# Mutating a minibinder against a DUF2846 domain-containing protein

We started with a helical minibinder of 94 residues, set against a DUF2846 domain-containing protein from Colwelliaceae. Every structure and outcome here came from a computer's prediction, and none from a bench experiment.

The target sequence: MKNTLLRKCLTGLSLIGLVVATSANAGNKVDGDEQVNAKGECGVITLYNKPPATKDIHFASINSIDGVTTSMESGSFTLTPGKHIIRVIEHVRENSITRRRGEAKNYHIIEFQVEANKKYALGAKYNRKNRNKFKTGEYWTPVVWKTTDVECKL

The starting binder: SAELDEAIRILAGVLRRLSPEDRREFKRSFREEEGDDTPAQAFKDALMRILAENGLGEEFEHETRRIVRILKRRAGSFAAVEAVIDEAIRLAEQ

Here is the predicted structure of the unmutated complex.
């Protein structure tokens, strides 16, 4: 799947204009921290849980969803079912990572599939064999490390 | 301000669930922030880490969000946020 920042994974964007009632009310037009569809279905991405250190998974954050900057105070995100483009920032705390003081944390832009009534705990998996591949961002990968069933209604 | 007083009271309630050692670690973590974080972001990162380490991250997600929102509006310096932390620790330890 393409992850370049100028491409959207929203299927049928050209057709959405022809079925405005569906896309306008179906939720894929929703911007911001909370996105809903016309049926009121949703799933949740959470950043509040401690990732399992024994699996080299560290905290992550999200600073945009579907091209819209998230609120800084948010640590969980309620999203319509389907594909979303998220910008994930690593908060890896590893002494073996060489990072200049003041250097900005790395990010990945990924396509994330949300299912209704699922809550996803997101983290940053540290790839030890790639610890020196700082410029390419290959030293870490966004991962879901826990998925639970939740009631999500809008 | 009234909002900063509210943030202090909420934070004190949260900090009462932590040991004194963890309260000191929270403050140390805030003071040692890396990158170009704002004071509110540094606060959020420090609080989320210590709460999650104690299994309390989800329990206090609403309080964390409320405090961070207040600090974003009312505490524009690291010193102002540190003063909020210090007062909340003092209240938590009464």
């Amino acid at each position: 799947m393409k992850n370049t920042l100028l491409r959207k994974c929203l299927t049928g964007l050209s057709l959405i204009g022809l079925v405005v009632a569906t896309s306008a009310n179906a939720g894929n037009k929703v911007d911001g921290d909370e996105q809903v569809n016309a049926k009121g279905e949703c799933g949740v991405i959470t950043l509040y849980n401690k990732p399992p250190a024994t699996k080299d998974i560290h905290f992550a954050s999200i600073n945009s969803i579907d091209g819209v900057t998230t609120s800084m105070e948010s640590g969980s995100f309620t999203l319509t079912p389907g594909k979303h483009i998220i910008r994930v920032i690593e908060h890896v705390r590893e002494n073996s990572i060489t990072r200049r003081r003041g250097e900005a944390k790395n990010y990945h832009i990924i396509e994330f599939q949300v299912e209704a009534n699922k809550k996803y705990a997101l983290g940053a998996k540290y790839n030890r064999k790639n610890r020196n591949k700082f410029k390419t961002g290959e030293y870490w990968t966004p991962v879901v490390w826990k998925t639970t069933d939740v009631e999500c209604k809008l | 301000s009234a909002e900063l007083d509210e943030a202090i009271r909420i934070l004190a309630g949260v900090l009462r669930r932590l040991s004194p050692e963890d309260r000191r670690e929270f403050k140390r973590s805030f003071r040692e922030e890396e990158g170009d974080d704002t004071p509110a972001q540094a606060f959020k990162d420090a609080l989320m880490r210590i709460l999650a380490e104690n299994g309390l991250g989800e329990e206090f997600e609403h309080e964390t969000r409320r405090i961070v929102r207040i600090l974003k509006r009312r505490a524009g310096s690291f010193a102002a946020v540190e003063a909020v932390i210090d007062e909340a620790i003092r209240l938590a330890e009464q």

The binder lay mostly against target loops, using its third and fourth helices. From helix 3, A40 and Q41 touched the target's M72, M48 met its L47 and Y48, and R49 and A52 rested on its F59. From helix 4, E61 leaned on the target's Y48, while R69 and K72 formed salt bridges with its E73. Each trial mutated the running best, initially this design, and was judged against it.

## Trial 1: E61K

E61K probably left the binder holding the target far less tightly. The glutamate in helix 4 had packed against the target's Y48, and with lysine there the model could not place the binder reliably. The mutation reversed a charge, but we had no trustworthy contacts to explain why that mattered.

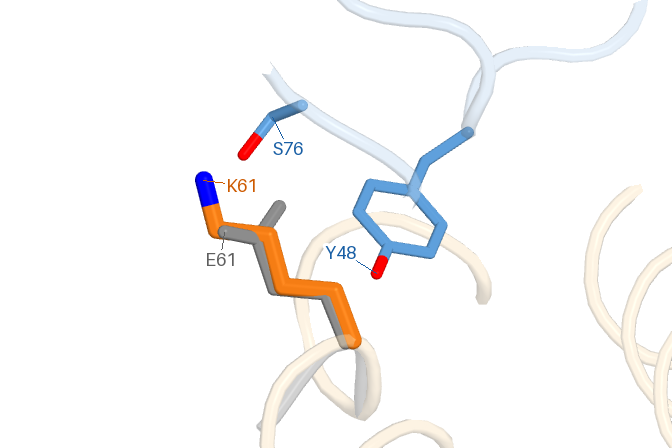
E61K near target Y48 and S76, with the variant laid onto the earlier pose, the old side chain in gray, the new one in orange and target residues in blue. Only one of the repeated predictions is pictured each time, with dashes for its possible hydrogen bonds; the text follows the consensus of the predictions, so the two can differ.

## Trial 2: D45Y

Here D45Y raised predicted binding. The short aspartate in helix 3 had only grazed the target's H91. Tyrosine packed against both H91 and S61 of the target and hydrogen-bonded to the serine, suggesting that a long ring with a polar tip suited this spot. The binder's loop at E34 to D36 also gained contacts with target G102, A104 and K105. This became the running best.

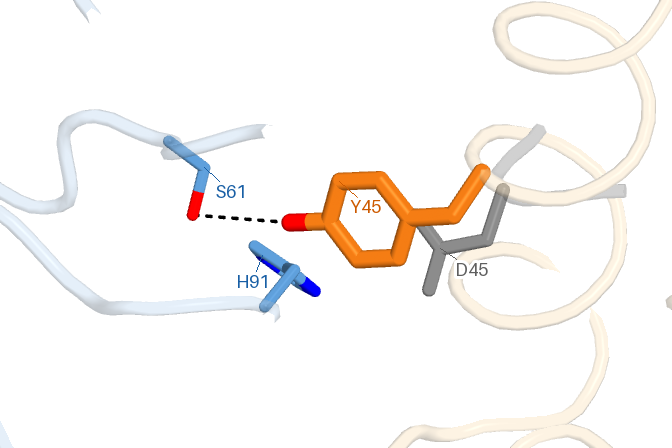
D45Y beside target S61 and H91.

## Trial 3: R65F

For recognition of the target, R65F was predicted to be unfavorable. Both side chains, on helix 4, packed against the target's E73. The binder's V68 lost touch with that glutamate, although its K44 and R69 gained packing. An aromatic ring was plausibly a poorer neighbor for an acid than arginine had been, and we kept R65.

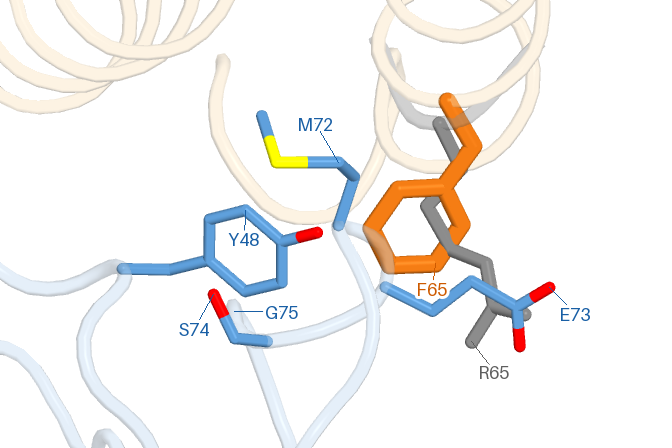
R65F among target Y48, M72, E73, S74 and G75.

## Trial 4: E33N

With E33N, the binder was expected to bind much more weakly. This loop glutamate had formed salt bridges with the target's R93 and K105, and the asparagine variant had no dependable placement. A neutral amide can hydrogen-bond but cannot balance a positive charge, which may have been the problem.

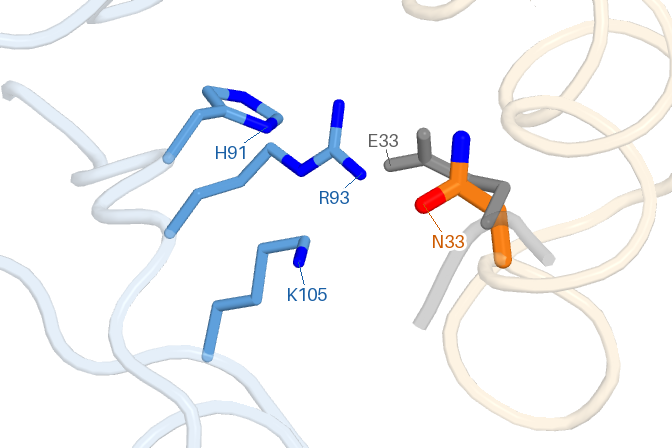
E33N near target H91, R93 and K105.

## Trial 5: R49T and E61R

Together, R49T and E61R sharply lowered computed binding. In helix 3, R49 had packed on the target's F59 and R93 and hydrogen-bonded to the backbone of its H91, whereas threonine scarcely reached F59. In helix 4, the new R61 stayed on target Y48 and added a salt bridge to target D33, but the binder's A40 and M48 lost packing. Shortening residue 49 may have cost more than the bridge repaid, though the pair could not be separated.

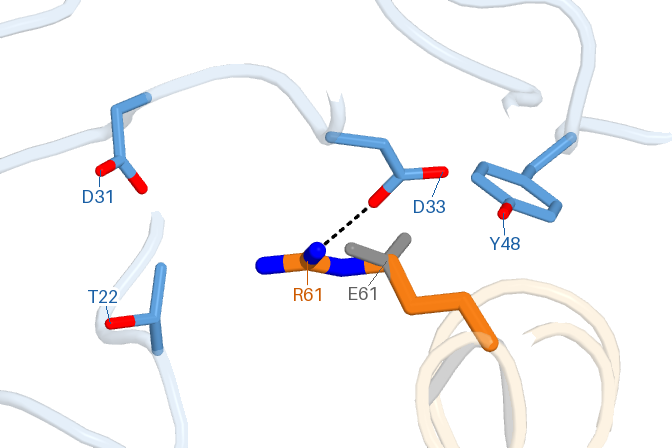
E61R near target T22, D31, D33 and Y48, with the old binder laid onto the new pose.

## Trial 6: E58L

The prediction for E58L was strongly unfavorable. This helix 4 glutamate had made a salt bridge with the target's K119, while leucine packed on the target's Y48 instead. Hydrophobic contact was apparently a poor exchange for charge pairing here, and the running best stood.

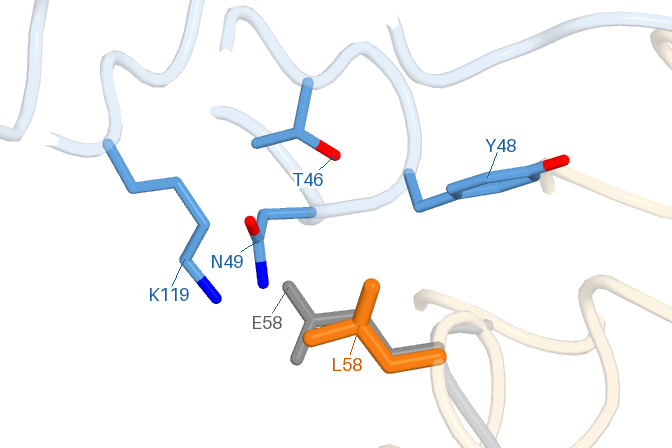
E58L among target T46, Y48, N49 and K119.

## Trial 7: D37R

D37R probably loosened the binder's grip a great deal. The loop aspartate had paired with the target's K105, and after the mutation no convincing arrangement emerged. Arginine would have put a positive charge opposite that lysine, so repulsion was a reasonable guess.

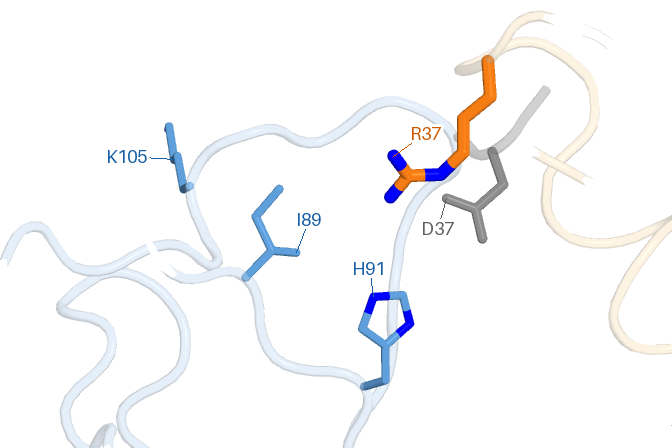
D37R near target I89, H91 and K105.

## Trial 8: R49K and F78D

Here R49K with F78D cut predicted binding severely, leaving the binder's position uncertain. Lysine kept the charge of R49 but lacked its flat guanidinium group, which may have mattered against target F59, H91 and R93. In helix 5, aspartate replaced a ring that had packed on the target's R101. Either mutation, or both, could have been responsible.

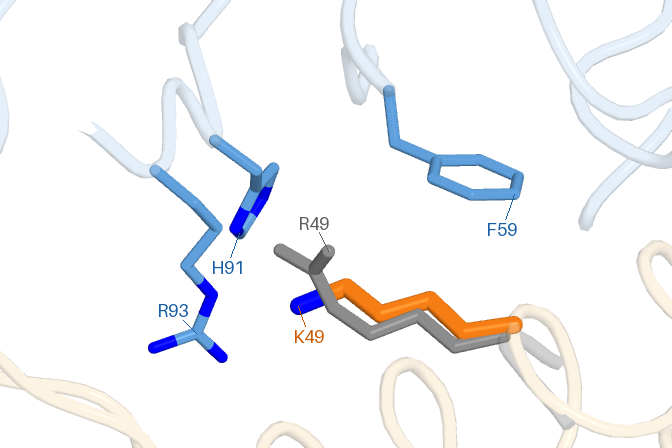
R49K beside target F59, H91 and R93.

## Trial 9: R49H and E53R

The helix 3 pair R49H and E53R was modelled as highly unfavorable. Histidine still met the target's F59 but gave up the arginine's contacts with target H91 and R93. Residue 53 still packed on the target's K50, now positive against positive, and the binder's D37 lost its bridge to target K105. Both shorter reach and like charges were plausible causes, and we kept neither mutation.

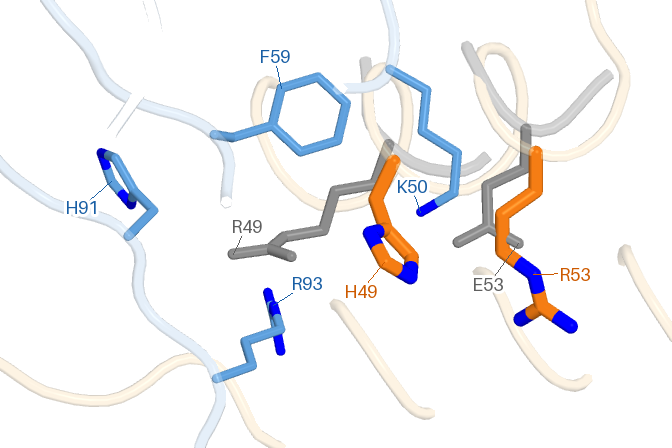
R49H and E53R near target K50, F59, H91 and R93.

## Trial 10: G35D

G35D probably made the binder hold on less tightly. The loop glycine had made a backbone-to-backbone hydrogen bond with the target's G102, while aspartate found no lasting partner. The binder's neighboring E34 and D36 also let go of target K105 and A104. Glycine's flexibility may have allowed a close approach that an acidic side chain did not, even in these basic surroundings.

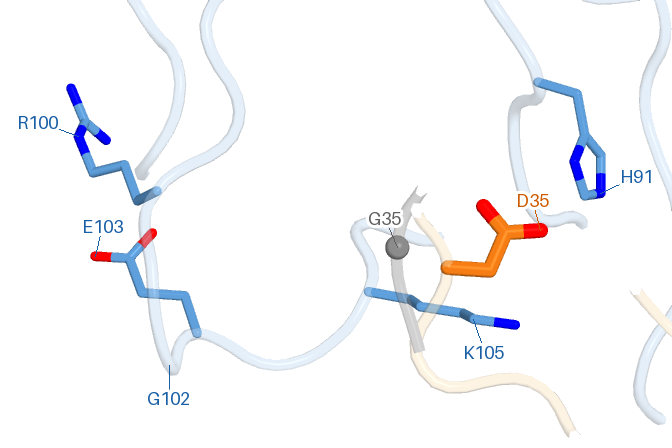
G35D near target H91, R100, G102, E103 and K105.

## Trial 11: A52V and E61K

Here A52V with E61K increased predicted binding. In helix 3, alanine had touched the target's K50 and F59, whereas valine packed on its Y48 and F59, a sensible setting for a larger hydrophobic group. The binder's K61 remained on target Y48. Its E32 gained a bridge to target R93 and its Y45 reached target K105, while D36, M48 and E53 lost some packing.

Both mutations entered the running best. E61K alone had fared badly, but in a design that also lacked Y45, so we could not credit either partner separately.

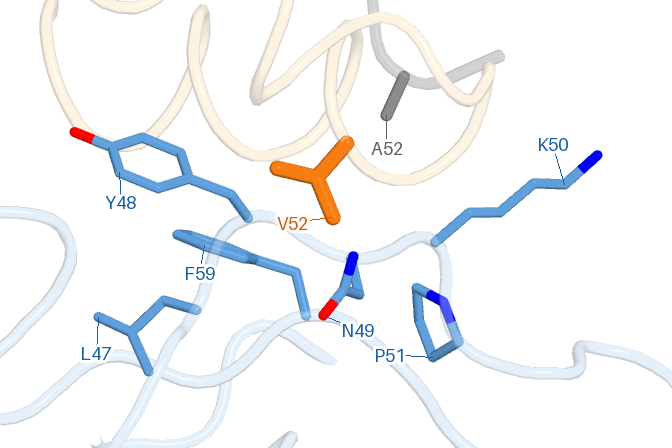
A52V among target L47, Y48, N49, K50, P51 and F59.

## Trial 12: R69K

R69K had essentially no effect on computed binding. The helix 4 arginine had packed on the target's E73, and lysine only brushed it. Retaining the positive charge may have been enough, or the contact may have contributed little. The running best kept R69.

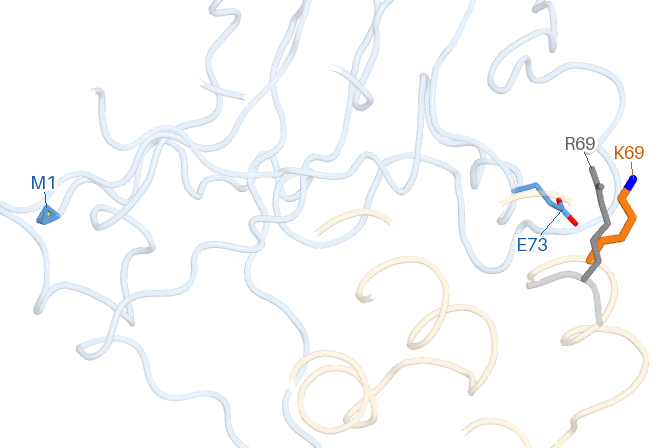
R69K with target M1 and E73.

## Trial 13: E33K

E33K was expected to leave the binder far more loosely attached. The loop glutamate's bridge to target K105 gave way to a lysine that hydrogen-bonded to target H91 but sat near the positive target R101. The binder's D37 and Y45 lost K105 too, and its R65 lost a hydrogen bond to the backbone of target E73. Taken with E33N, this suggested that the position needed its negative charge.

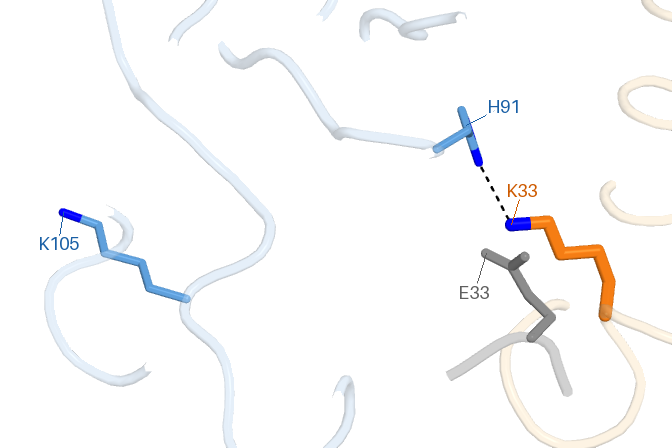
E33K near target H91 and K105.

## Trial 14: K61L

Here K61L greatly reduced modelled binding. Leucine packed on the target's Y48, as lysine had from the same place in helix 4. The binder's E58 regained its bridge to target K119, but its A40 and Y45 lost packing on target M72 and K105. Every side chain placed reliably at position 61 had touched Y48, so that contact did not explain the outcomes. We kept the lysine.

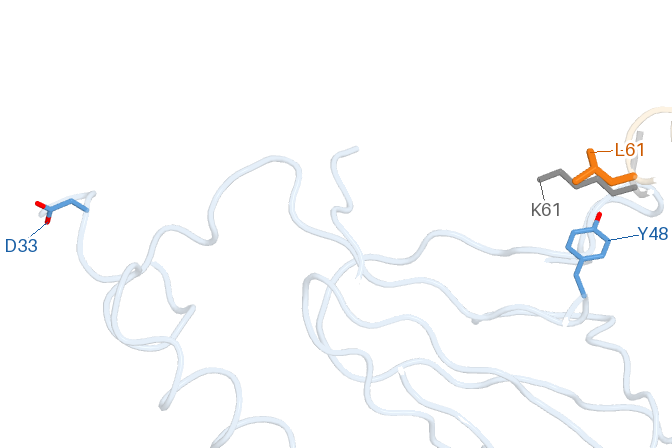
K61L near target D33 and Y48.

## Trial 15: E25D

E25D was predicted to be favorable for binding. In helix 2, glutamate and aspartate each formed a salt bridge with the target's R93, and farther away the binder's R69 gained one with target E73. The shorter acid may have seated the binder better, though the local contacts did not show why. This became the running best.

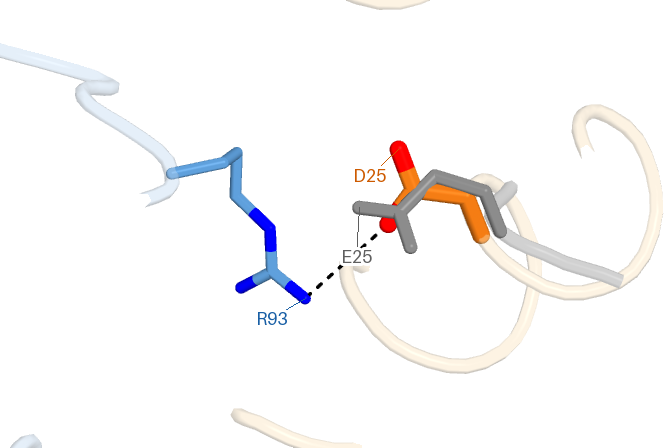
E25D beside target R93.

## The resulting design

The overall best carried E25D, D45Y, A52V and E61K. It was predicted to bind far better than the starting design, with a confidently modelled interface.

Its sequence: SAELDEAIRILAGVLRRLSPEDRRDFKRSFREEEGDDTPAQAFKYALMRILVENGLGEEFKHETRRIVRILKRRAGSFAAVEAVIDEAIRLAEQ

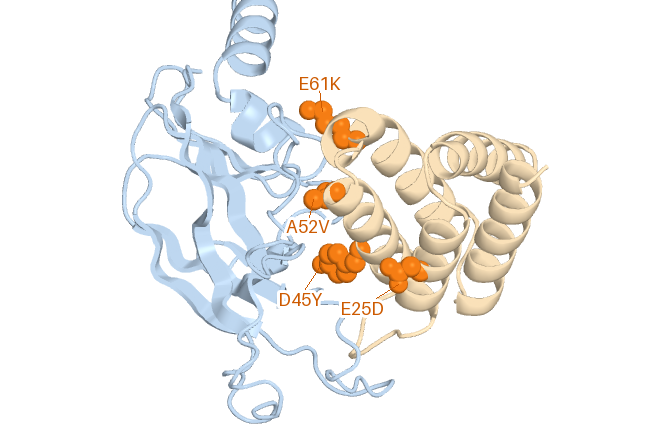
The whole final complex, with the target in pale blue, the binder in pale orange and side chains that differ from the start as orange spheres.

## What the predictions favored

At the center, the predictions favored packing from helix 3: tyrosine at binder position 45 against target S61 and H91, and hydrophobic M48 and V52 against target Y48 and F59. Valine was tested only alongside K61. Every design that replaced the binder's R49 did much worse, though each carried a second mutation.

Toward the target's basic R93 and K105, they favored acids at binder positions 25, 32, 33 and 37, with aspartate preferred at 25 and a flexible glycine at 35. E33 made no steady contact in the final model, yet both earlier replacements had been costly.

Along helix 4, they favored the binder's positive R65, R69 and K72 facing target E73, with lysine tolerated at 69, and V68 packing on target M72.

The changes to avoid were neutralizing or reversing the binder's acid at 33, reversing the one at 37, and putting hydrophobic residues in place of E58, K61 or R65, even where the new side chain still touched the target.